# Designing a nanobody against toxin HicA

Target, toxin HicA from Cyanobacteriota: MSNFPSVKAKDFIKVLEKLSFYLDRQKGSHAIYKDSHGKRVVVPIHSGKDLKQGTLMGMIQDIGIDKETFFELLGK

Starting nanobody, numbered sequentially along the chain: QLQLVESGGGLVQAGGSMRLSCAASGTFPIVRMGWHRQAPGKQRELVAKIVAEIISYDDSVKGRFTISRDNTKNTVYLQMNSLKVEDTAVYYCAARVFGIPGVEYWGQGTQVTVSS

All structures and binding outcomes here are computed, not measured.

## Design 1: E53D

Problem: The starting nanobody, our first template, has no reliable pose on the target. Is shortening its CDR2 residue Glu53 to aspartate predicted to weaken or strengthen association?

Solution: Neither, so the template stays. Asp53 forms a salt bridge with target Lys18, but that alone seems insufficient.

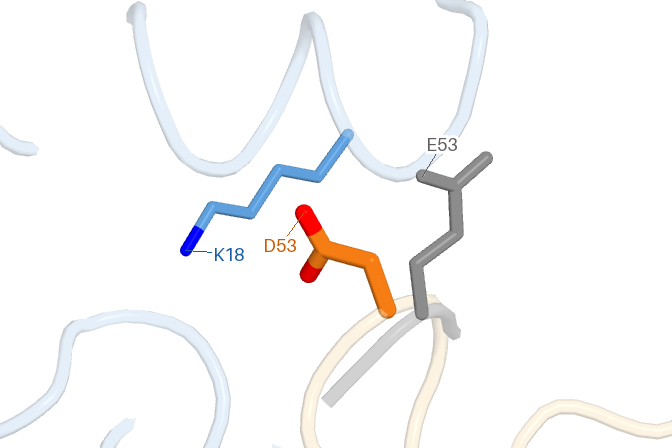
E53D beside target Lys18, with the old side chain gray, the new one orange and target residues blue. These views use one predicted model apiece and draw its polar contacts as dashes; some don't hold up in repeat predictions, and the text doesn't count them.

## Design 2: V51L and G99D

Problem: Binder Val51 in CDR2 and Gly99 in CDR3 have no dependable contacts yet. Which is predicted to bind more strongly, the template or V51L with G99D?

Solution: The variant appears stronger and becomes the template. Leu51 rests against target helix residues Thr69, Glu72 and Leu73. Asp99 makes a salt bridge with target Lys39 and a backbone-to-backbone hydrogen bond with target Gly64. Added packing, charge pairing or both may anchor the binder.

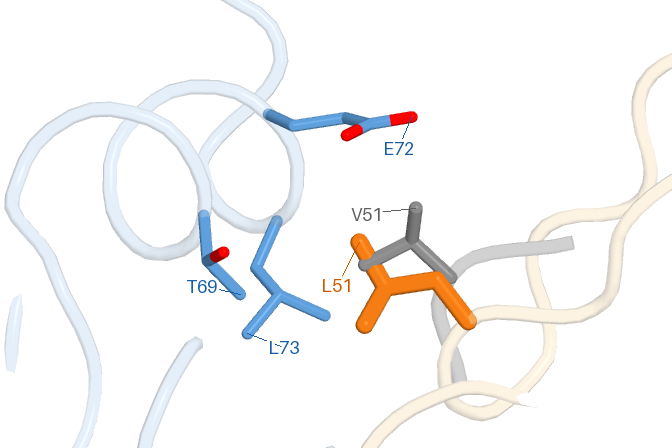
V51L with target Thr69, Glu72 and Leu73.

## Design 3: E53D and P101I

Problem: Binder Glu53 has no consistent partner, and Pro101 in CDR3 touches target Asp66. Do E53D and P101I leave predicted binding unchanged?

Solution: No, it rises sharply, and both changes enter the template. Asp53 lies against target Lys18 and pairs with its charge, while Ile101 covers target loop residues Ile65 and Asp66. The extra hydrophobic contact may help, and the salt bridge may matter more now that the binder is anchored.

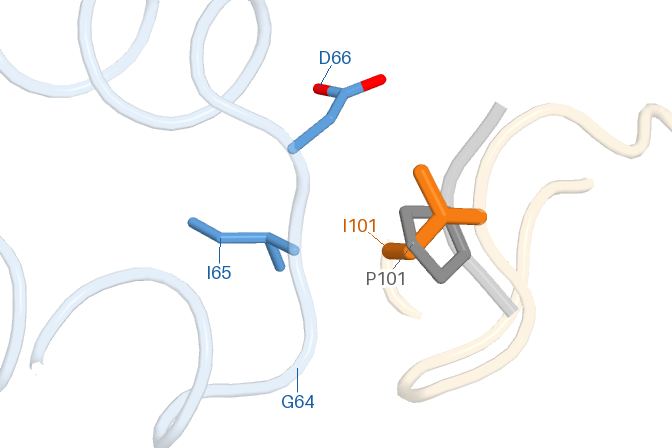
P101I with target Gly64, Ile65 and Asp66.

## Design 4: F98Y

Problem: Binder Phe98 in CDR3 sits among target Leu19, Lys39, Ile63 and Ile65. Would F98Y make a stronger or weaker candidate?

Solution: Neither; predicted binding seems equivalent, and Phe98 stays. Tyr98 keeps those contacts except Leu19, suggesting that the shared aromatic ring does the work.

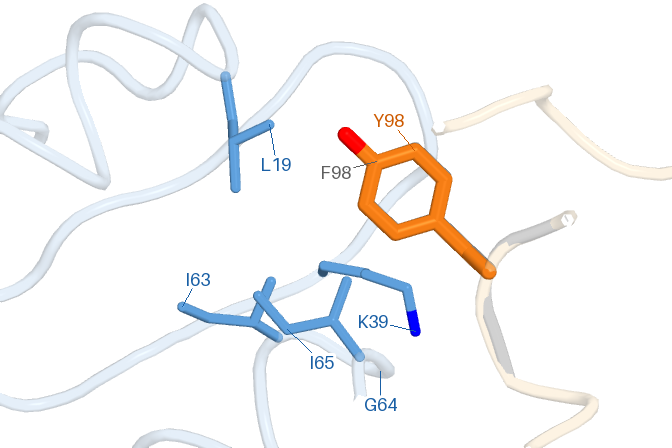
F98Y with target Leu19, Lys39, Ile63 and Ile65.

## Design 5: R96K and F98N

Problem: Binder Arg96 in CDR3 forms a salt bridge with target Asp66, and Phe98 occupies its largely hydrophobic patch. What is the expected outcome of R96K with F98N?

Solution: Probably greatly diminished binding, so neither is kept. No reliable pose emerges. Small, polar asparagine seems a poor substitute for the ring, though lysine's shorter reach may also contribute.

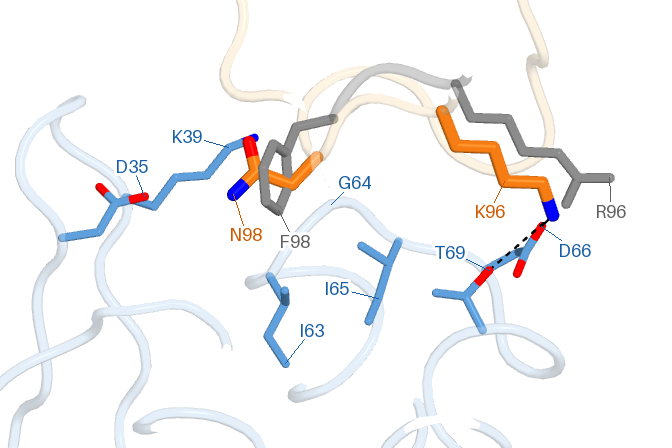
R96K and F98N with target Lys39, Ile63, Ile65 and Asp66.

## Design 6: L51H and V97I

Problem: Binder Leu51 contacts target Thr69, Glu72 and Leu73, while Val97 in CDR3 grazes target Gly64. What are L51H and V97I likely to do?

Solution: They are predicted to diminish binding severely, and the template stands. The binder cannot be placed with confidence. Polar histidine may suit the helix poorly, or the bulkier Ile97 may crowd CDR3.

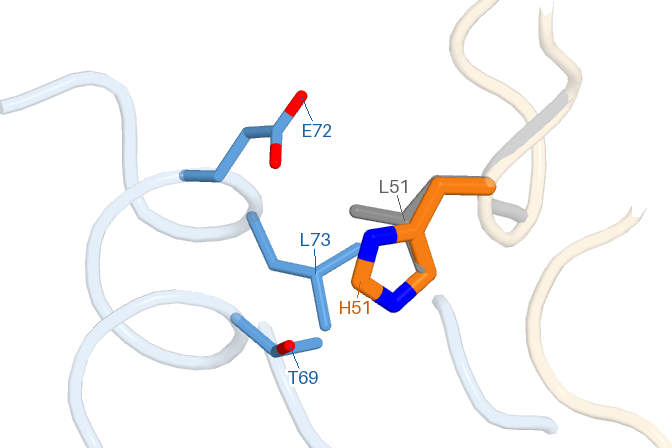
L51H overlaid on the template's pose, with target Thr69, Glu72 and Leu73.

## Design 7: F98D and D99G

Problem: Binder Phe98 covers the hydrophobic patch, and Asp99 engages target Lys39 and Gly64. Do F98D and D99G weaken or strengthen the modelled association?

Solution: They weaken it greatly and are dropped. The design has no settled pose, plausibly because a charge replaces the ring just as the neighboring salt bridge is removed.

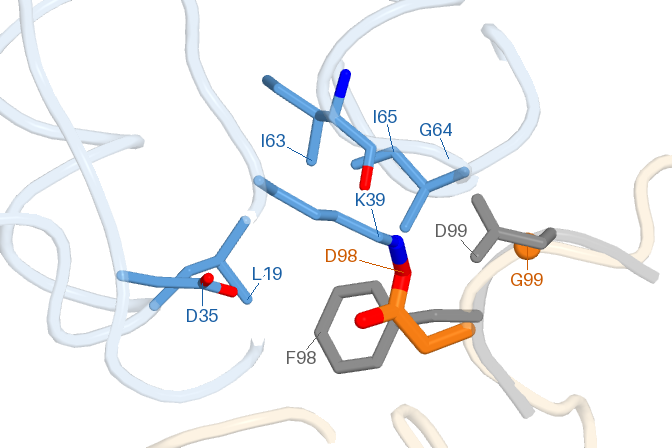
F98D and D99G with target Leu19, Lys39, Ile63 and Ile65.

## Design 8: F98W and I101L

Problem: Binder Phe98 and Ile101 both touch target Ile65, with Ile101 also reaching target Asp66. How does F98W with I101L rank against the template?

Solution: The template is predicted to bind far more strongly and stays. The variant lacks a dependable pose. Tryptophan may be too large for the patch, although this design alone cannot separate the changes.

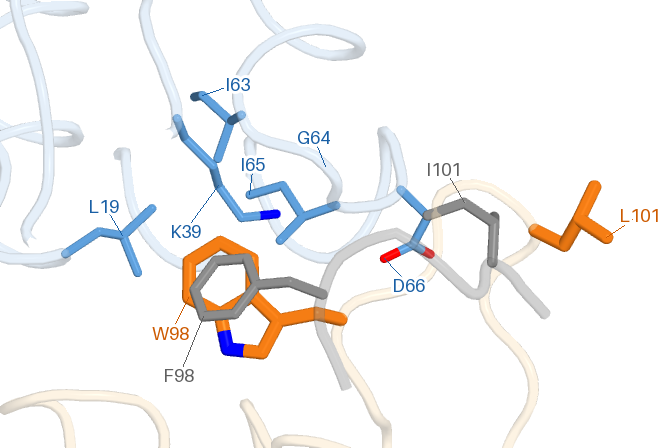
F98W and I101L with target Leu19, Ile63, Ile65 and Asp66.

## Design 9: I54D

Problem: Binder Ile54 in CDR2 leans on target Leu73. Does I54D leave predicted binding unchanged?

Solution: No, it goes down, so Ile54 stays. Asp54 pairs with target Lys18, which binder Asp53 loses. Target Thr69 trades binder Leu51 for Val31 and Arg96, and Arg96 also pairs with target Glu72. The design apparently gives up hydrophobic packing merely to reassign the Lys18 salt bridge.

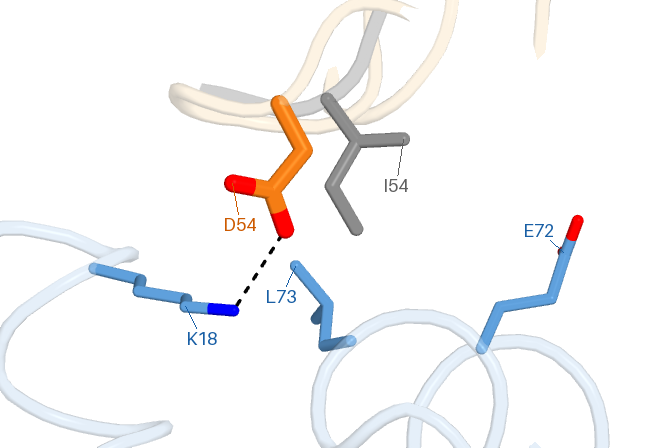
I54D with target Lys18, Glu72 and Leu73.

## Design 10: K49W and D99Y

Problem: Binder Lys49 in CDR2 forms a salt bridge with target Glu72, as Asp99 does with target Lys39. Would K49W with D99Y be a stronger or weaker candidate?

Solution: Much weaker, by prediction, and neither is kept. Trp49 finds no lasting partner. Tyr99 lies against target Lys39 and Gly64, retaining the backbone hydrogen bond. Binder Arg96 gains polar contacts with target Glu68, Thr69 and Glu72, but these apparently cannot replace the lost charge pairs.

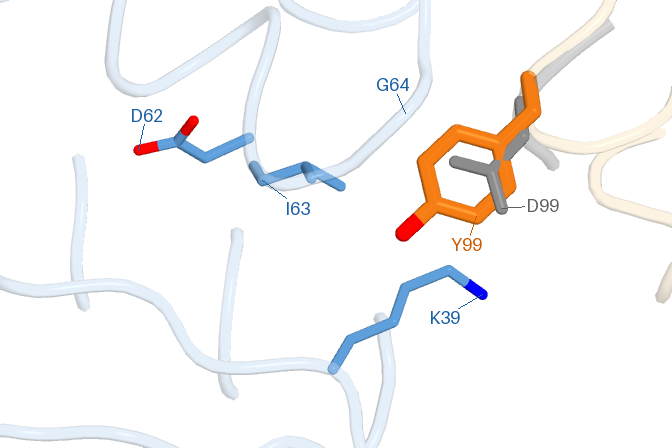
D99Y with target Lys39 and Gly64.

## Design 11: I101L

Problem: Binder Ile101 contacts target Ile65 and Asp66. What is the expected outcome of I101L alone?

Solution: Probably unchanged binding, so Ile101 stays. Leu101 retains target Ile65, suggesting that the Asp66 contact is dispensable. This also points to F98W as the main liability in Design 8.

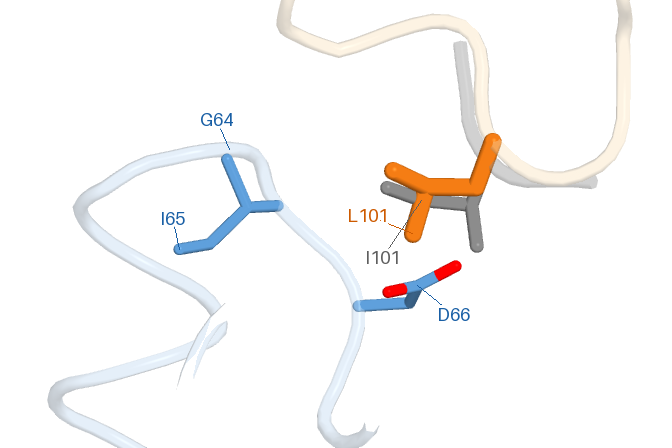
I101L with target Gly64, Ile65 and Asp66.

## Design 12: L51V and D99G

Problem: Binder Leu51 spans target Thr69, Glu72 and Leu73, and Asp99 pairs with target Lys39. What are the reversions L51V and D99G likely to do?

Solution: They are expected to diminish binding greatly, and the template stands. Val51 reaches only target Leu73, and Gly99 keeps only the backbone bond to target Gly64. Binder Ala52 and Asp53 also lose target Lys18. New contacts with target Ile65 and Glu68 seem not to offset a loosened CDR2 and the missing Lys39 bridge.

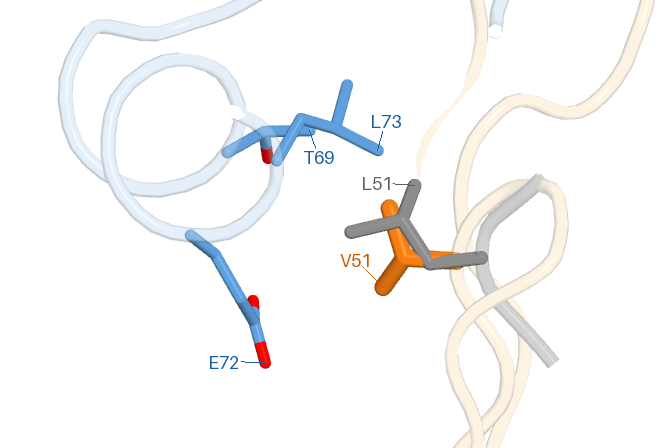
L51V with target Thr69, Glu72 and Leu73.

## Design 13: D53E and I101F

Problem: Binder Asp53 pairs with target Lys18, and Ile101 touches target Ile65 and Asp66. Do D53E and I101F weaken or strengthen predicted association?

Solution: They weaken it and are dropped. Glu53 still touches target Lys18 but loses the salt bridge, while Phe101 adds target Gly64 to the earlier contacts. The longer acid may misplace its charge, or the ring may fit the loop less well.

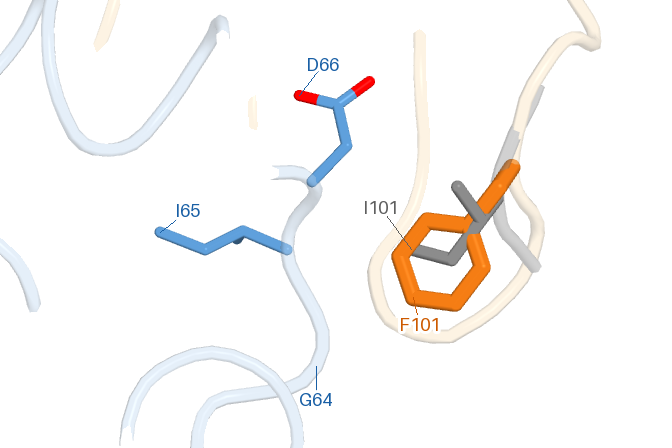
I101F with target Gly64, Ile65 and Asp66.

## Design 14: K49H and I101Y

Problem: Binder Lys49 pairs with target Glu72, and Ile101 rests on target Ile65 and Asp66. Which is predicted to bind more strongly, the template or K49H with I101Y?

Solution: The template, which is retained. His49 offers target Glu72 a hydrogen bond in place of a salt bridge, a plausible cost. Tyr101 spreads over target Gly64, Ile65 and Asp66, but broader contact need not mean a better fit.

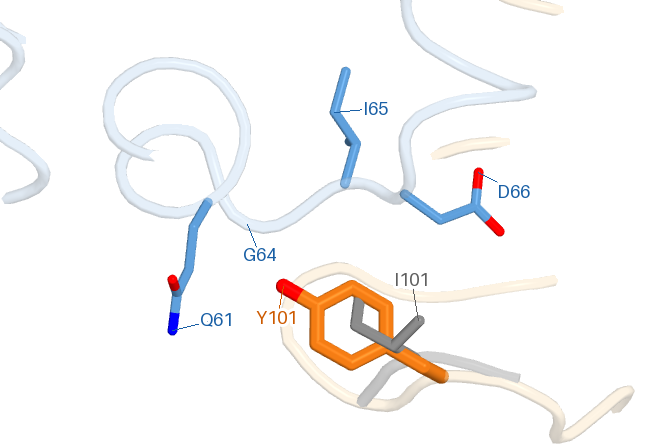
I101Y with target Gln61, Gly64, Ile65 and Asp66.

## Design 15: V31L

Problem: Binder Val31 in CDR1 lightly brushes target Leu19 and Ile65. Does V31L leave predicted binding unchanged?

Solution: No, it goes up, and Leu31 joins the template. It nestles against target Ile65 and Thr69. The longer hydrophobic side chain probably fills space that valine leaves open between the target's loop and helix.

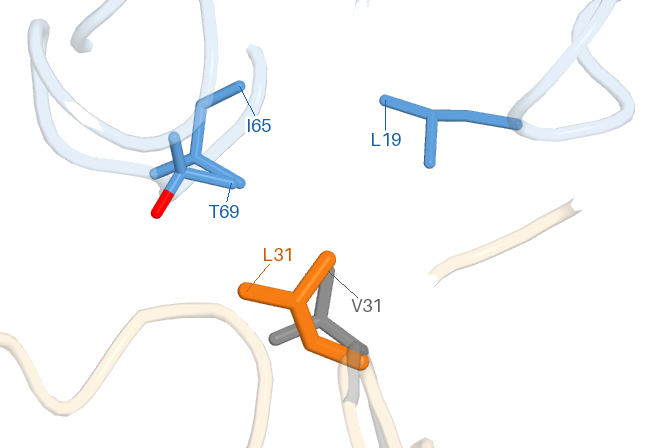
V31L with target Leu19, Ile65 and Thr69.

## Design 16: D53G and D99G

Problem: Binder Asp53 and Asp99 pair with target Lys18 and Lys39, respectively. Would D53G with D99G be a stronger or weaker candidate?

Solution: Far weaker in the prediction, so both aspartates stay. Gly53 makes no stable contact, and Gly99 keeps just its backbone bond. Binder Leu31 and Ile54 lose their helix contacts, although Arg96 gains a bridge to target Asp66. The acids may hold the surrounding packing in place, and glycine may loosen the loops.

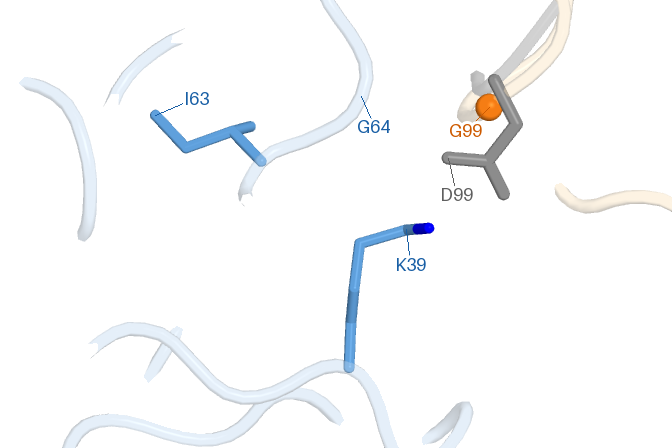
D99G with target Lys39, Ile63 and Gly64.

## Design 17: A52I and I101R

Problem: Binder Ala52 in CDR2 touches target Lys18, and Ile101 rests on target Ile65. What is the expected outcome of A52I with I101R?

Solution: Probably much diminished binding, and neither is kept. Ile52 reaches target Leu19 and Leu73, while Arg101 leaves target Ile65 and only skims Gln61. Losing that hydrophobic contact is a plausible cause, though added bulk at position 52 may also hurt.

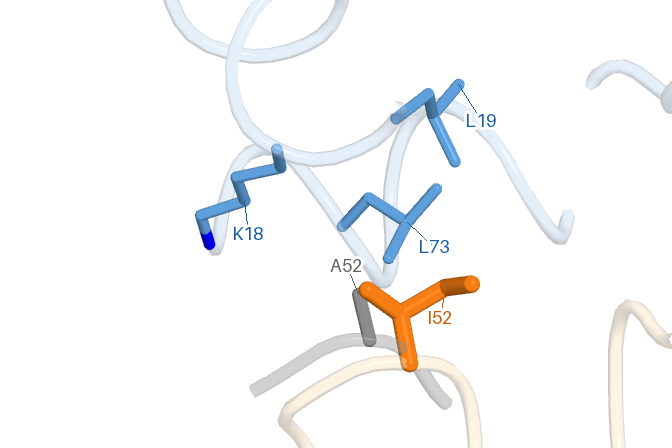
A52I with target Lys18, Leu19 and Leu73.

## Design 18: L31M and L51Q

Problem: Binder Leu31 contacts target Ile65 and Thr69, and binder Leu51 contacts target Thr69, Glu72 and Leu73. What are L31M and L51Q likely to do?

Solution: Predicted binding falls steeply, so both leucines stay. No trustworthy pose remains to show why. As in Design 6, polarity at position 51 is a suspect, but flexible methionine could contribute.

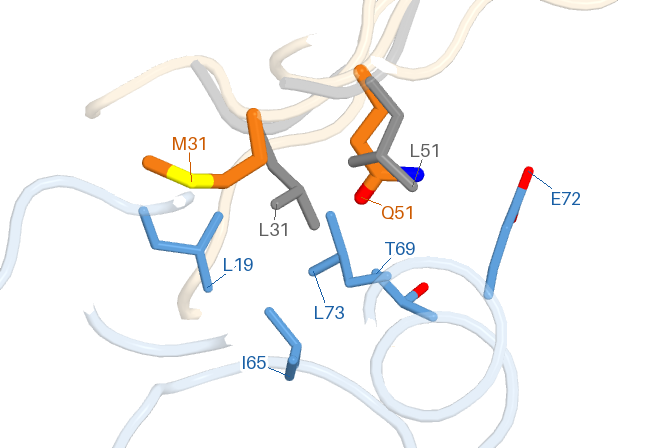
L31M and L51Q overlaid on the template's pose, with target Ile65, Thr69, Glu72 and Leu73.

## Design 19: L51I and D99G

Problem: Binder Leu51 spans target Thr69, Glu72 and Leu73, while Asp99 engages target Lys39 and Gly64. Do L51I and D99G weaken or strengthen modelled association?

Solution: They weaken it greatly and are dropped. Ile51 touches only target Leu73, as valine does, hinting that branching near the backbone fits poorly. Gly99 retains its backbone bond, but target Lys39 loses both its salt bridge and its contact with binder Phe98. Either change could be responsible.

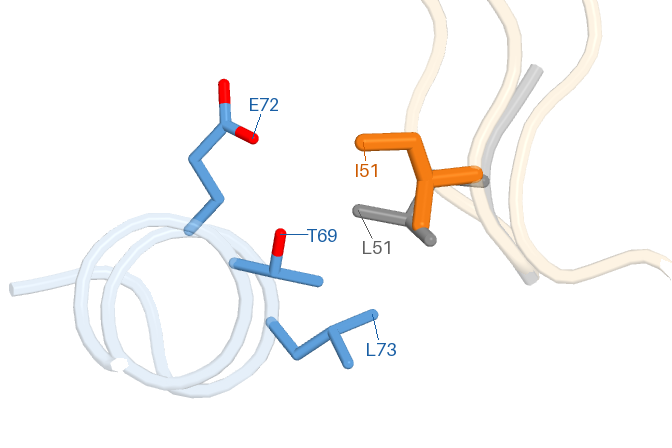
L51I with target Thr69, Glu72 and Leu73.

## What HicA wants from a binder

Design 15 is the best overall. It carries V31L, V51L, E53D, G99D and P101I, has a confidently modelled interface, and is predicted to bind far better than the start.

Its sequence: QLQLVESGGGLVQAGGSMRLSCAASGTFPILRMGWHRQAPGKQRELVAKILADIISYDDSVKGRFTISRDNTKNTVYLQMNSLKVEDTAVYYCAARVFDIIGVEYWGQGTQVTVSS

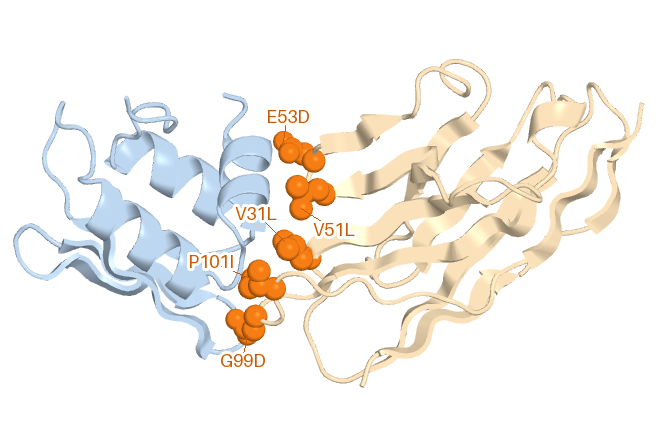
The final complex, with the target pale blue, the binder pale orange and side chains that differ from the start as orange spheres.

The predictions favor a hydrophobic center. Binder position 98 suits phenylalanine or tyrosine against target Ile63 and Ile65. Leucine at 31 and isoleucine or leucine at 101 also meet target Ile65, while binder Leu51 and Ile54 cover the target helix around Leu73.

Around that center, they favor complementary charges: binder Asp53 with target Lys18, binder Asp99 with target Lys39, and binder Lys49 with target Glu72.

They argue against aspartate at 54 and probably tryptophan at 98. Other warnings come only from paired changes and are less certain: small polar residues at 98, polar or beta-branched residues at 51, bulk at 52, aromatic or charged residues at 101, and the loss of any of those three salt bridges.